Side-chain choices in a minibinder against an S1 motif domain-containing protein

A tryptophan in a loop is the most distinctive residue of this site on an S1 motif domain-containing protein from Streptosporangiales. The site also includes prolines, an isoleucine, a second tryptophan and several arginines, so it presents both nonpolar surface and positive charge.

Target sequence: MDSDGSAPPARVLPVPGTPVRAVVVGERPWGAVVRLPEYEGMPASIDAAAIDSLSGSPIALPGERPRVGEEVAAVVQQLRQWTGAGRVRLSTRSADLAALRWRCDFCMGETVLSPGGDGVTMEVRAADGPGAHSVIVHRDCLLGALHPDSLERARVPKAGRGG

Starting minibinder, 76 residues: SKELQAFKKRVLKEATKLKNELSPSDNKMFRELAKELLKIIKYIIDMKLSDELRFVLDIMETILKAVKEEKAKHKN

Predicted complex (target, then binder):
């Protein structure tokens, strides 16, 4: 079939959990701007927080980040609504590359449960007993399941204003 | 836009506040993060208004979370 250079039958967005190859095309203080050879024209980035740091820093320090021109293996964390250089948010952290991909309990689609990923844990507890369970869900699936009157602007981060 | 300009001002204010908190710390990691925040601040000052500010905010929130966690270890 064909992952070997055939054109895809339709334009497909890379879902969270999808492994991709990324080529660094720009450096920023917040991370790397990349292109995705497998998803032409899709703006993508790797946050410095989503790159391994041997020093234990919460963000990769200079010298720990891939250089312009370098091709790296990455996994999709999130699709953003933004139109700029970061619509596809990626991780190159070894844990995210090796981790079992999770299934969202709302939609059964793949989700990434890590800093910057599109997944969250939701704790469900009994009102009249000690029972509690955690499930893993897309943040957007959870927000979409809530009645609009229950949402608070302050509790729900707004998507970028797409202009 | 006015909204994006106000957002940039707020991001600069919060980044500067965090950098100034971390820069004199006796924690080496915090001092390294302060250096990275300074680079971010200089970048924001010179940048054109764009959605790129949101990437910066994500980094700042990550740093702030890590700082809070480290301080909680020292409060017993």
């Amino acid at each position: 079939m064909d992952s070997d250079g055939s054109a895809p039958p339709a334009r497909v967005l890379p879902v969270p959990g999808t492994p991709v190859r990324a080529v660094v095309v720009g450096e920023r203080p917040w991370g790397a701007v990349v292109r995705l050879p497998e998803y032409e024209g899709m703006p993508a980035s790797i946050d410095a927080a989503a790159i391994d740091s041997l020093s234990g820093s919460p963000i990769a320090l200079p010298g720990e980040r891939p250089r312009v021109g370098e091709e790296v293996a990455a996994v999709v964390q999130q699709l953003r609504q933004w139109t700029g250089a970061g619509r596809v948010r990626l991780s190159t952290r070894s844990a995210d590359l090796a981790a079992l991909r999770w299934r969202c309990d709302f939609c059964m689609g793949e989700t990434v449960l890590s800093p910057g990923g599109d997944g969250v844990t939701m704790e469900v507890r009994a009102a009249d007993g000690p029972g509690a369970h955690s499930v893993i869900v897309h943040r957007d699936c959870l927000l979409g399941a809530l009645h609009p009157d229950s949402l608070e602007r302050a509790r729900v981060p707004k998507a970028g204003r797409g202009g | 836009s006015k909204e994006l300009q106000a957002f940039k001002k707020r991001v600069l204010k919060e980044a500067t506040k965090l950098k100034n908190e971390l820069s004199p710390s006796d924690n080496k990691m915090f001092r390294e993060l302060a250096k990275e925040l300074l680079k971010i601040i200089k970048y924001i000052i010179d940048m054109k208004l764009s959605d790129e500010l949101r990437f910066v905010l994500d980094i700042m929130e990550t740093i702030l979370k890590a700082v809070k966690e480290e301080k909680a270890k020292h409060k017993n």

Nothing here was measured; all structures and outcomes are computed predictions.

In the starting model, binder helix 2 runs from M29, beside target S55 and S57, to Y43, beside target R28 and P29. Helix 3 faces target W30, W82, P58 and I59 and forms salt bridges with nearby arginines. Each candidate is built on, and compared with, the best design so far, called the working design.

1. The binder bearing M29L/T62F is predicted to fall far short of the working design. Binder M29 originally lies against target S55 and S57, and binder T62 against target A49 and P58. The candidate cannot be placed reliably on the target, so its contacts are unknown. A phenyl ring may be too large for the threonine's space, although the shorter reach of leucine could also matter.

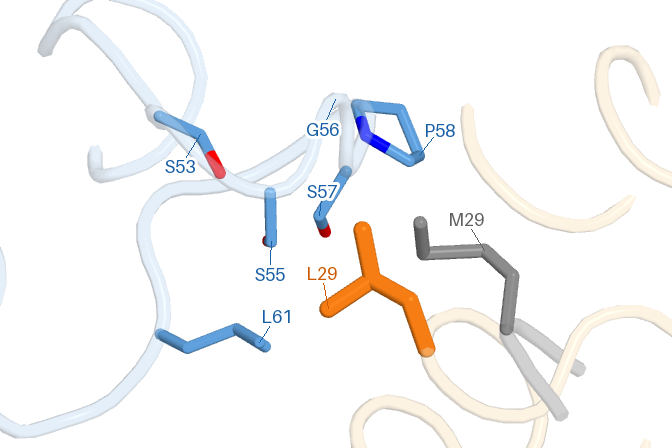
M29L laid onto the earlier pose, with the old side chain gray, the new one orange and target residues, including S55, S57 and P58, blue. Each close-up shows one of several predicted models, with close polar atoms joined by dashes; the text goes by what most predictions agree on, which may be fewer bonds.

2. According to the structural model, D51E/E52L greatly decreases binding. Binder D51 only grazes target W82, whereas binder E52 forms a salt bridge with target R28 and a hydrogen bond with target W30. Leucine can supply neither bond, which may be why no dependable complex emerges, but the effects of the two mutations are not separated.

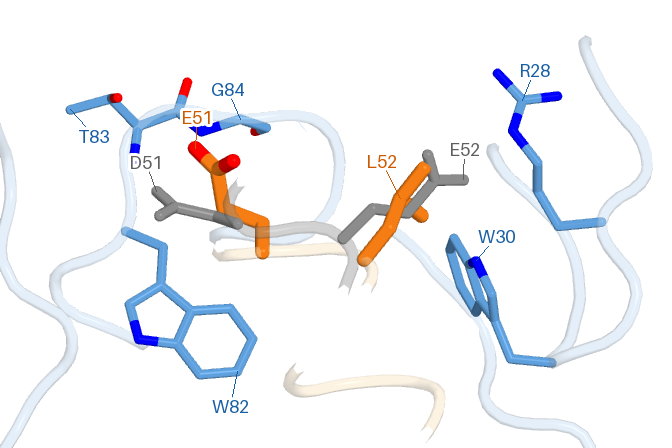
D51E/E52L laid onto the earlier pose, near target R28, W30 and W82.

3. What is modeled in this case is D58I/A66S, and it appears to impair binding severely. Binder D58 pairs with target R80 and R89, despite lying near the like charge of target D47, and binder A66 rests on target P58. The candidate has no convincing pose. Plausibly, isoleucine leaves the arginines without a partner, while serine brings a hydroxyl to a nonpolar contact.

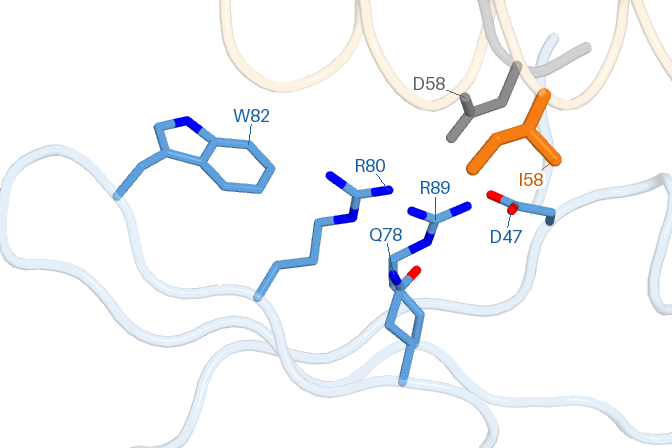
D58I with target D47, R80 and R89.

4. K39Q/T62M is predicted to be highly unfavorable for binding. Binder K39 makes only glancing contact with target P29 and P62, while binder T62 sits directly against target A49 and P58. The long methionine is therefore the likelier source of trouble, though there is no trustworthy model of the new complex to confirm it.

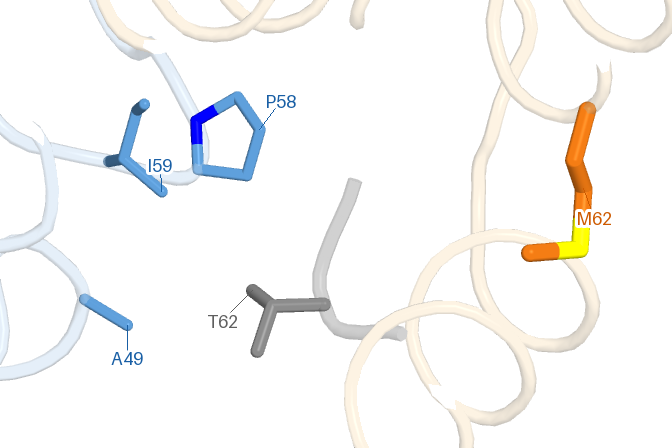
T62M laid onto the earlier pose, beside target A49, P58 and I59.

5. Consider M29F/T62E. It badly hurts predicted binding and leaves the binder's placement uncertain. A rigid ring replaces the flexible methionine beside target S55 and S57, and a charge replaces the threonine facing nonpolar target A49 and P58. Phenylalanine, methionine and glutamate all extend farther than threonine, which suggests limited room at binder position 62, although each comes with another mutation.

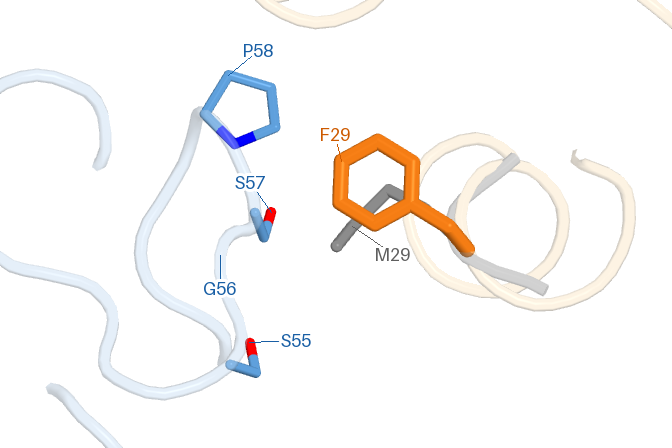
M29F beside target S55, G56, S57 and P58.

6. In the calculation, E3T/K39Y appears to boost binding. Binder position 3, in helix 1, has no lasting target contact before or after, while Y39 settles against target P29, which the lysine only brushed. The pose also shifts. Binder I40 and Y43 gain contact with target W30, and binder E52 leaves target R28 and W30 for a salt bridge with R87. The gain may reflect this rearrangement more than the tyrosine contact itself. Both mutations enter the working design.

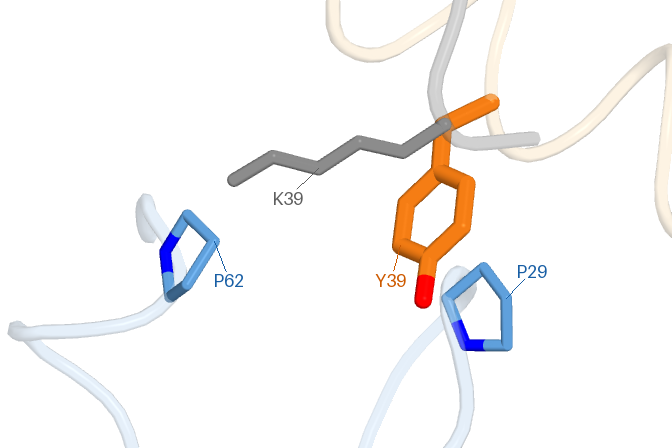
K39Y with target P29 and P62.

7. The binder bearing Y39I/D51E is predicted to perform like the working design. Isoleucine keeps the contact with target P29, suggesting that an aromatic ring is not required there. Binder D51 has no persistent partner, and the longer glutamate only just reaches target W82 and T83. Neither mutation is retained.

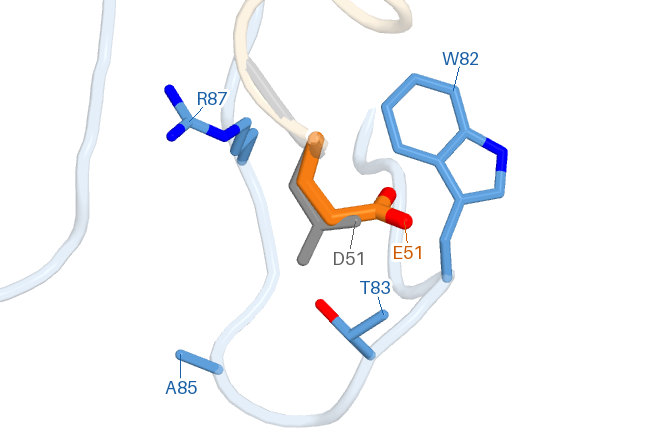
D51E near target W82, T83 and R87.

8. According to the structural model, L33F/V56W sharply decreases binding. Binder L33, in helix 2, fits against target P58 and I59, and binder V56, in helix 3, against target W30. With both enlarged, no reliable pose is found. The replacements are still hydrophobic, so crowding at one or both contacts is a reasonable inference.

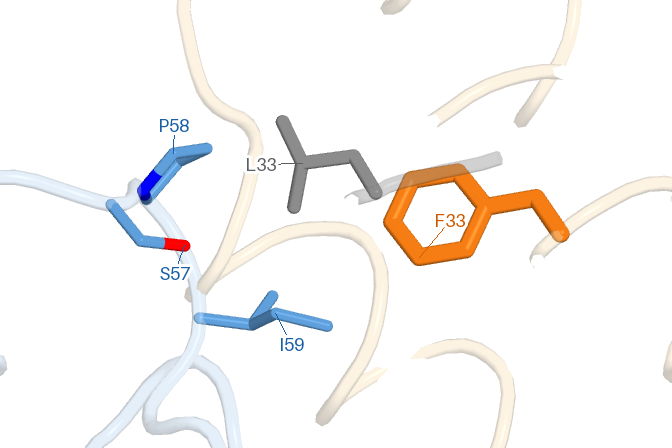
L33F laid onto the earlier pose, beside target S57, P58 and I59.

9. The modeled change here is T62I/A66V, and it appears to impair binding greatly. In the current pose, binder T62 makes a hydrogen bond to target R89, and binder A66 lightly touches target A49 and P58. Isoleucine removes the hydroxyl, and valine adds a branched side chain close to the target. Without a credible pose, this candidate alone cannot show which change matters.

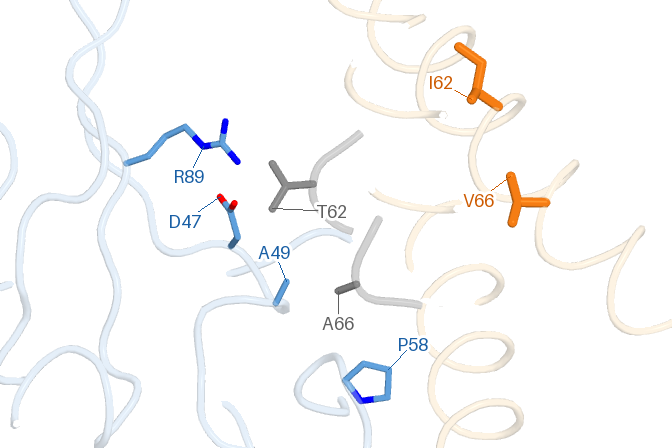
T62I/A66V laid onto the earlier pose, with target A49, P58 and R89.

10. A66Y/V67I is computed to be unfavorable for binding. The tyrosine makes fuller contact with target P58 than alanine does, but binder position 67 loses its slight contact with target P58 and I59. Elsewhere, binder I40 and Y43 leave target W30, binder E52 returns from target R87 to R28 and W30, and binder D58 approaches the like-charged target D47. Accommodating the mutations seems to undo much of the arrangement gained in candidate 6.

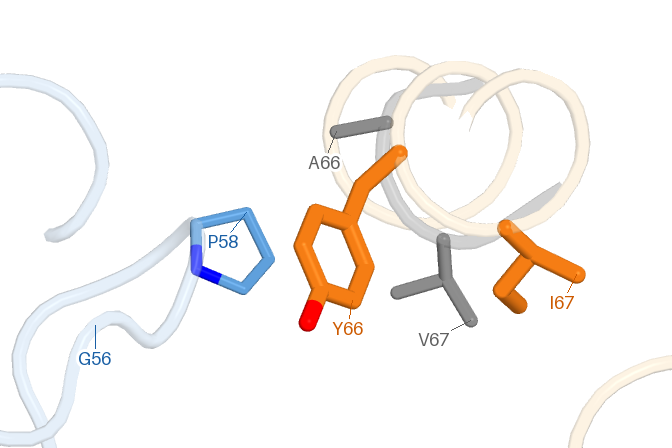
A66Y/V67I near target G56 and P58, with the old binder laid onto the new pose.

11. Now take T62I/E70Y. It helps predicted binding. Binder I62 exchanges the threonine's hydrogen bond for packing against target R89, and binder Y70 takes over the glutamate's contact with target P58. An aromatic ring generally suits proline better than a carboxylate does. Candidate 9 contains T62I on the same background, so the contrast points to harm from A66V, benefit from E70Y, or both. T62I/E70Y is carried forward.

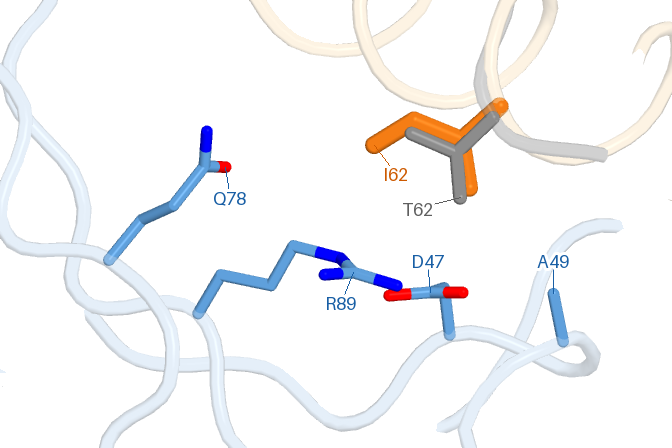
T62I among target D47, A49, Q78 and R89.

12. In the calculation, P24A/V67I appears to be neutral. Binder position 24 lies in a loop and has no regular contact with the target as either residue. Binder V67 skims target P58 and I59, and isoleucine meets the latter more fully, with no evident overall benefit. The working design is unchanged.

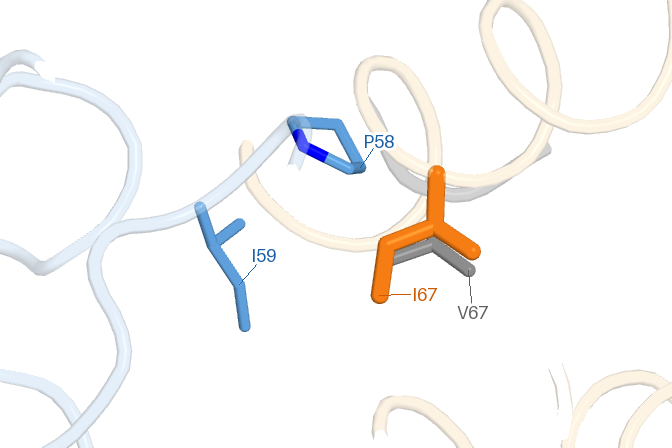
V67I beside target P58 and I59.

13. The binder bearing M29N/I59R is predicted to underperform the working design by a wide margin. Asparagine loses the methionine's contact with target S57 and scarcely reaches S55. Binder I59 lies against target W30 and D47; arginine keeps the W30 contact and adds a hydrogen bond to target S45 and a salt bridge with D47. However, it also sits close to the positive target R89, and binder I40 loses target W30. Repulsion and lost packing may outweigh the new polar bonds.

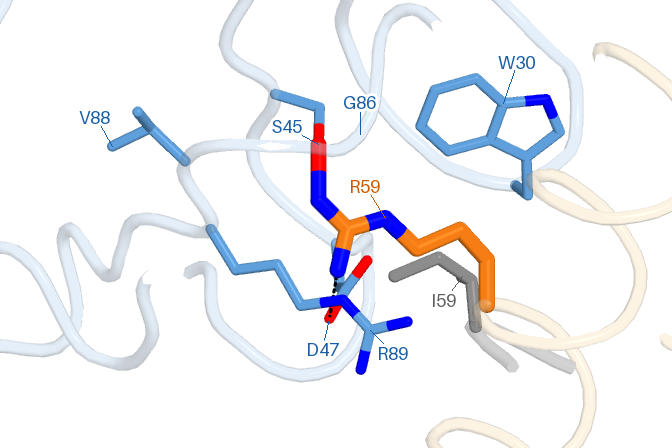
I59R with target W30, S45, D47 and R89.

14. According to the structural model, V56Y/I63F strongly decreases binding. Binder V56 and I63 both lean on target W30, and I63 also meets target I59. The candidate yields no well-defined complex. As with V56W, the result suggests that the space around this tryptophan accepts compact aliphatic side chains more readily than added rings.

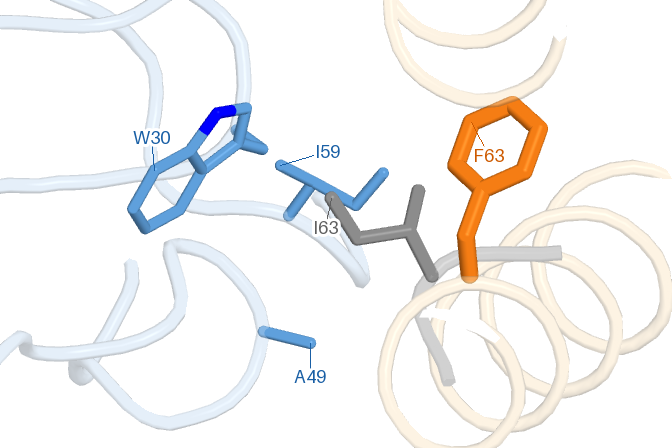
I63F with target W30, A49 and I59.

15. What is modeled next is Y43F/F55M, and it appears to leave binding unaffected. Binder F43 keeps the tyrosine's contacts with target R28, P29 and W30, so the hydroxyl seems dispensable. At binder position 55, methionine preserves packing with target W30 and R87 but loses S45. A flexible nonpolar chain can apparently stand in for the ring. The pair is not adopted.

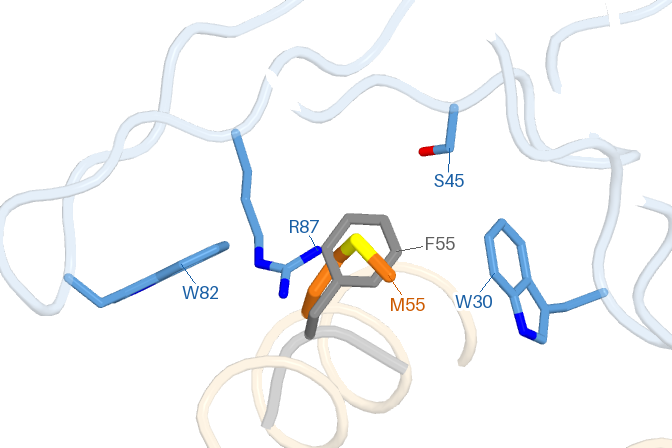
F55M among target W30, S45, W82 and R87.

16. I63W/A66Y is expected to be very unfavorable for binding. Binder I63 fits against target W30 and I59, while binder A66 just meets target A49, P58 and I59. The mutations place two large rings about one helical turn apart, and no dependable pose results. They probably prevent helix 3 from approaching the target closely.

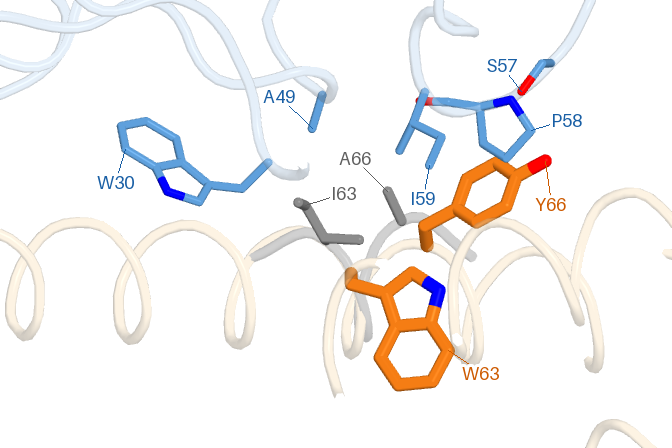
I63W/A66Y laid onto the earlier pose, near target W30, A49, P58 and I59.

17. Turn to Y39K/Y43H. It improves predicted binding. The restored lysine only brushes target P29 and P62, giving up the tyrosine's firmer contact with P29. Binder H43 loses target R28, keeps P29, and forms a hydrogen bond with W30 where tyrosine simply packed. Binder E52 gains packing on target R87, and binder F55 leaves target S45 while gaining R80 and R89. A histidine ring nitrogen can accept a hydrogen bond from an indole NH, a plausible source of the gain, though Y43H is not tested alone. Both mutations are kept.

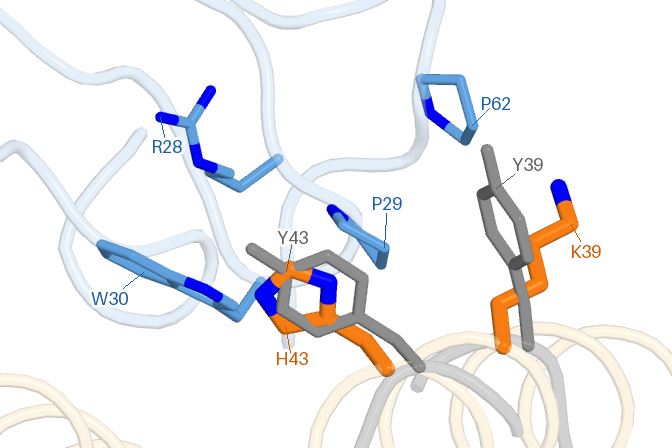
Y39K/Y43H with target R28, P29, W30 and P62.

18. In the calculation, I40V/F55W appears to be neutral. Valine maintains the isoleucine's contacts with target P29 and W30. Tryptophan keeps the phenylalanine's contacts with target R80, W82, R87, V88 and R89 and adds a hydrogen bond to target S45. Binder D51 and E52, however, lose their packing on target W82 and R87, respectively. Gains and losses may cancel, and the working design stands.

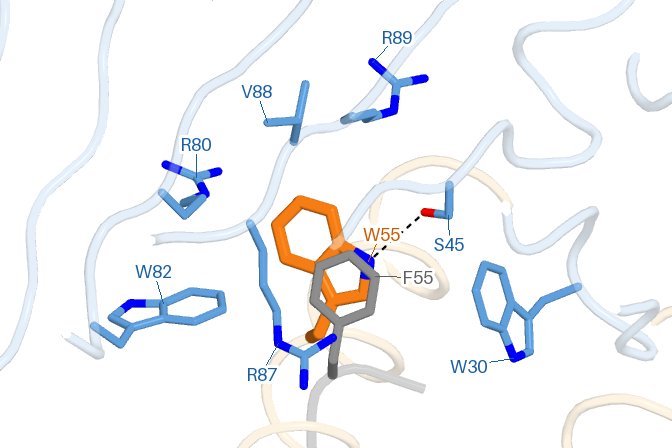
F55W among target S45, R80, W82, R87 and R89.

19. The binder bearing I40N/I63L is predicted to do far worse than the working design, and its position on the target is unresolved. Binder I40 normally covers target P29 and W30, and binder I63 spans target W30 and I59. Since valine appears tolerable at position 40, the polarity of asparagine is a likely liability. Leucine's different branching may also spoil the fit at position 63.

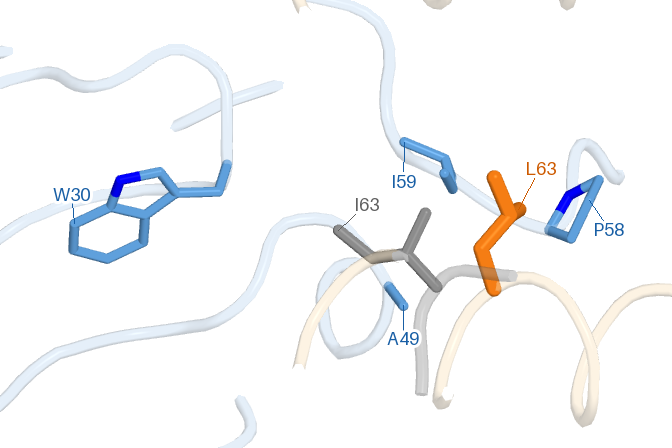
I63L with target W30, A49, P58 and I59.

The best design overall is candidate 17, which is predicted to bind far better than the starting design. It carries E3T/Y43H/T62I/E70Y, with position 39 back at its original lysine.

Final sequence: SKTLQAFKKRVLKEATKLKNELSPSDNKMFRELAKELLKIIKHIIDMKLSDELRFVLDIMEIILKAVKEYKAKHKN

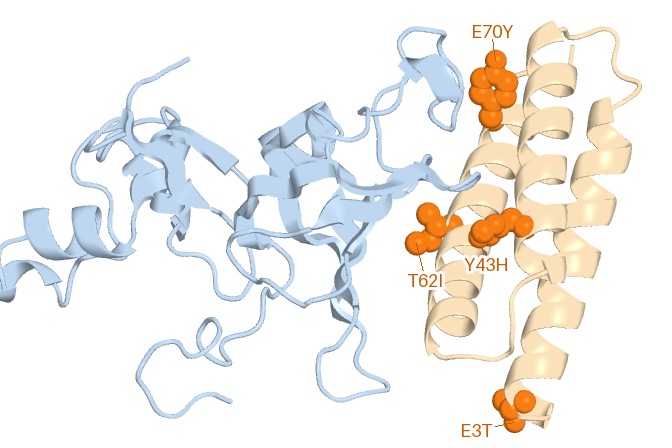
The whole final complex, with the target pale blue, the binder pale orange and the side chains that differ from the start as orange spheres.

The predictions favor a binder that surrounds target W30 with compact hydrophobic side chains, here I40, V56, I59 and I63, and offers it a hydrogen bond from H43. Binder L33 and Y70 extend the nonpolar contact over target P58, with binder M29 alongside at target S57. Binder position 55 suits a large nonpolar residue against the region around target R87, and phenylalanine, methionine and tryptophan all appear acceptable. Position 62 accommodates the short, branched threonine or isoleucine beside target R89. Acidic residues complete the modeled interface, with binder E36 paired to target R65 and binder D58 to target R80. Binder position 39 is comparatively permissive.

Because the mutations come in pairs, the cautions for single positions are inferences. The predictions disfavor aromatic bulk at binder positions 33, 56 and 63, longer side chains at 62, and replacement of M29 or the small A66. They also argue against polar or charged residues at 40 and 59, and against exchanging the acids at 52 and 58 for hydrophobic residues where they face the target's arginines.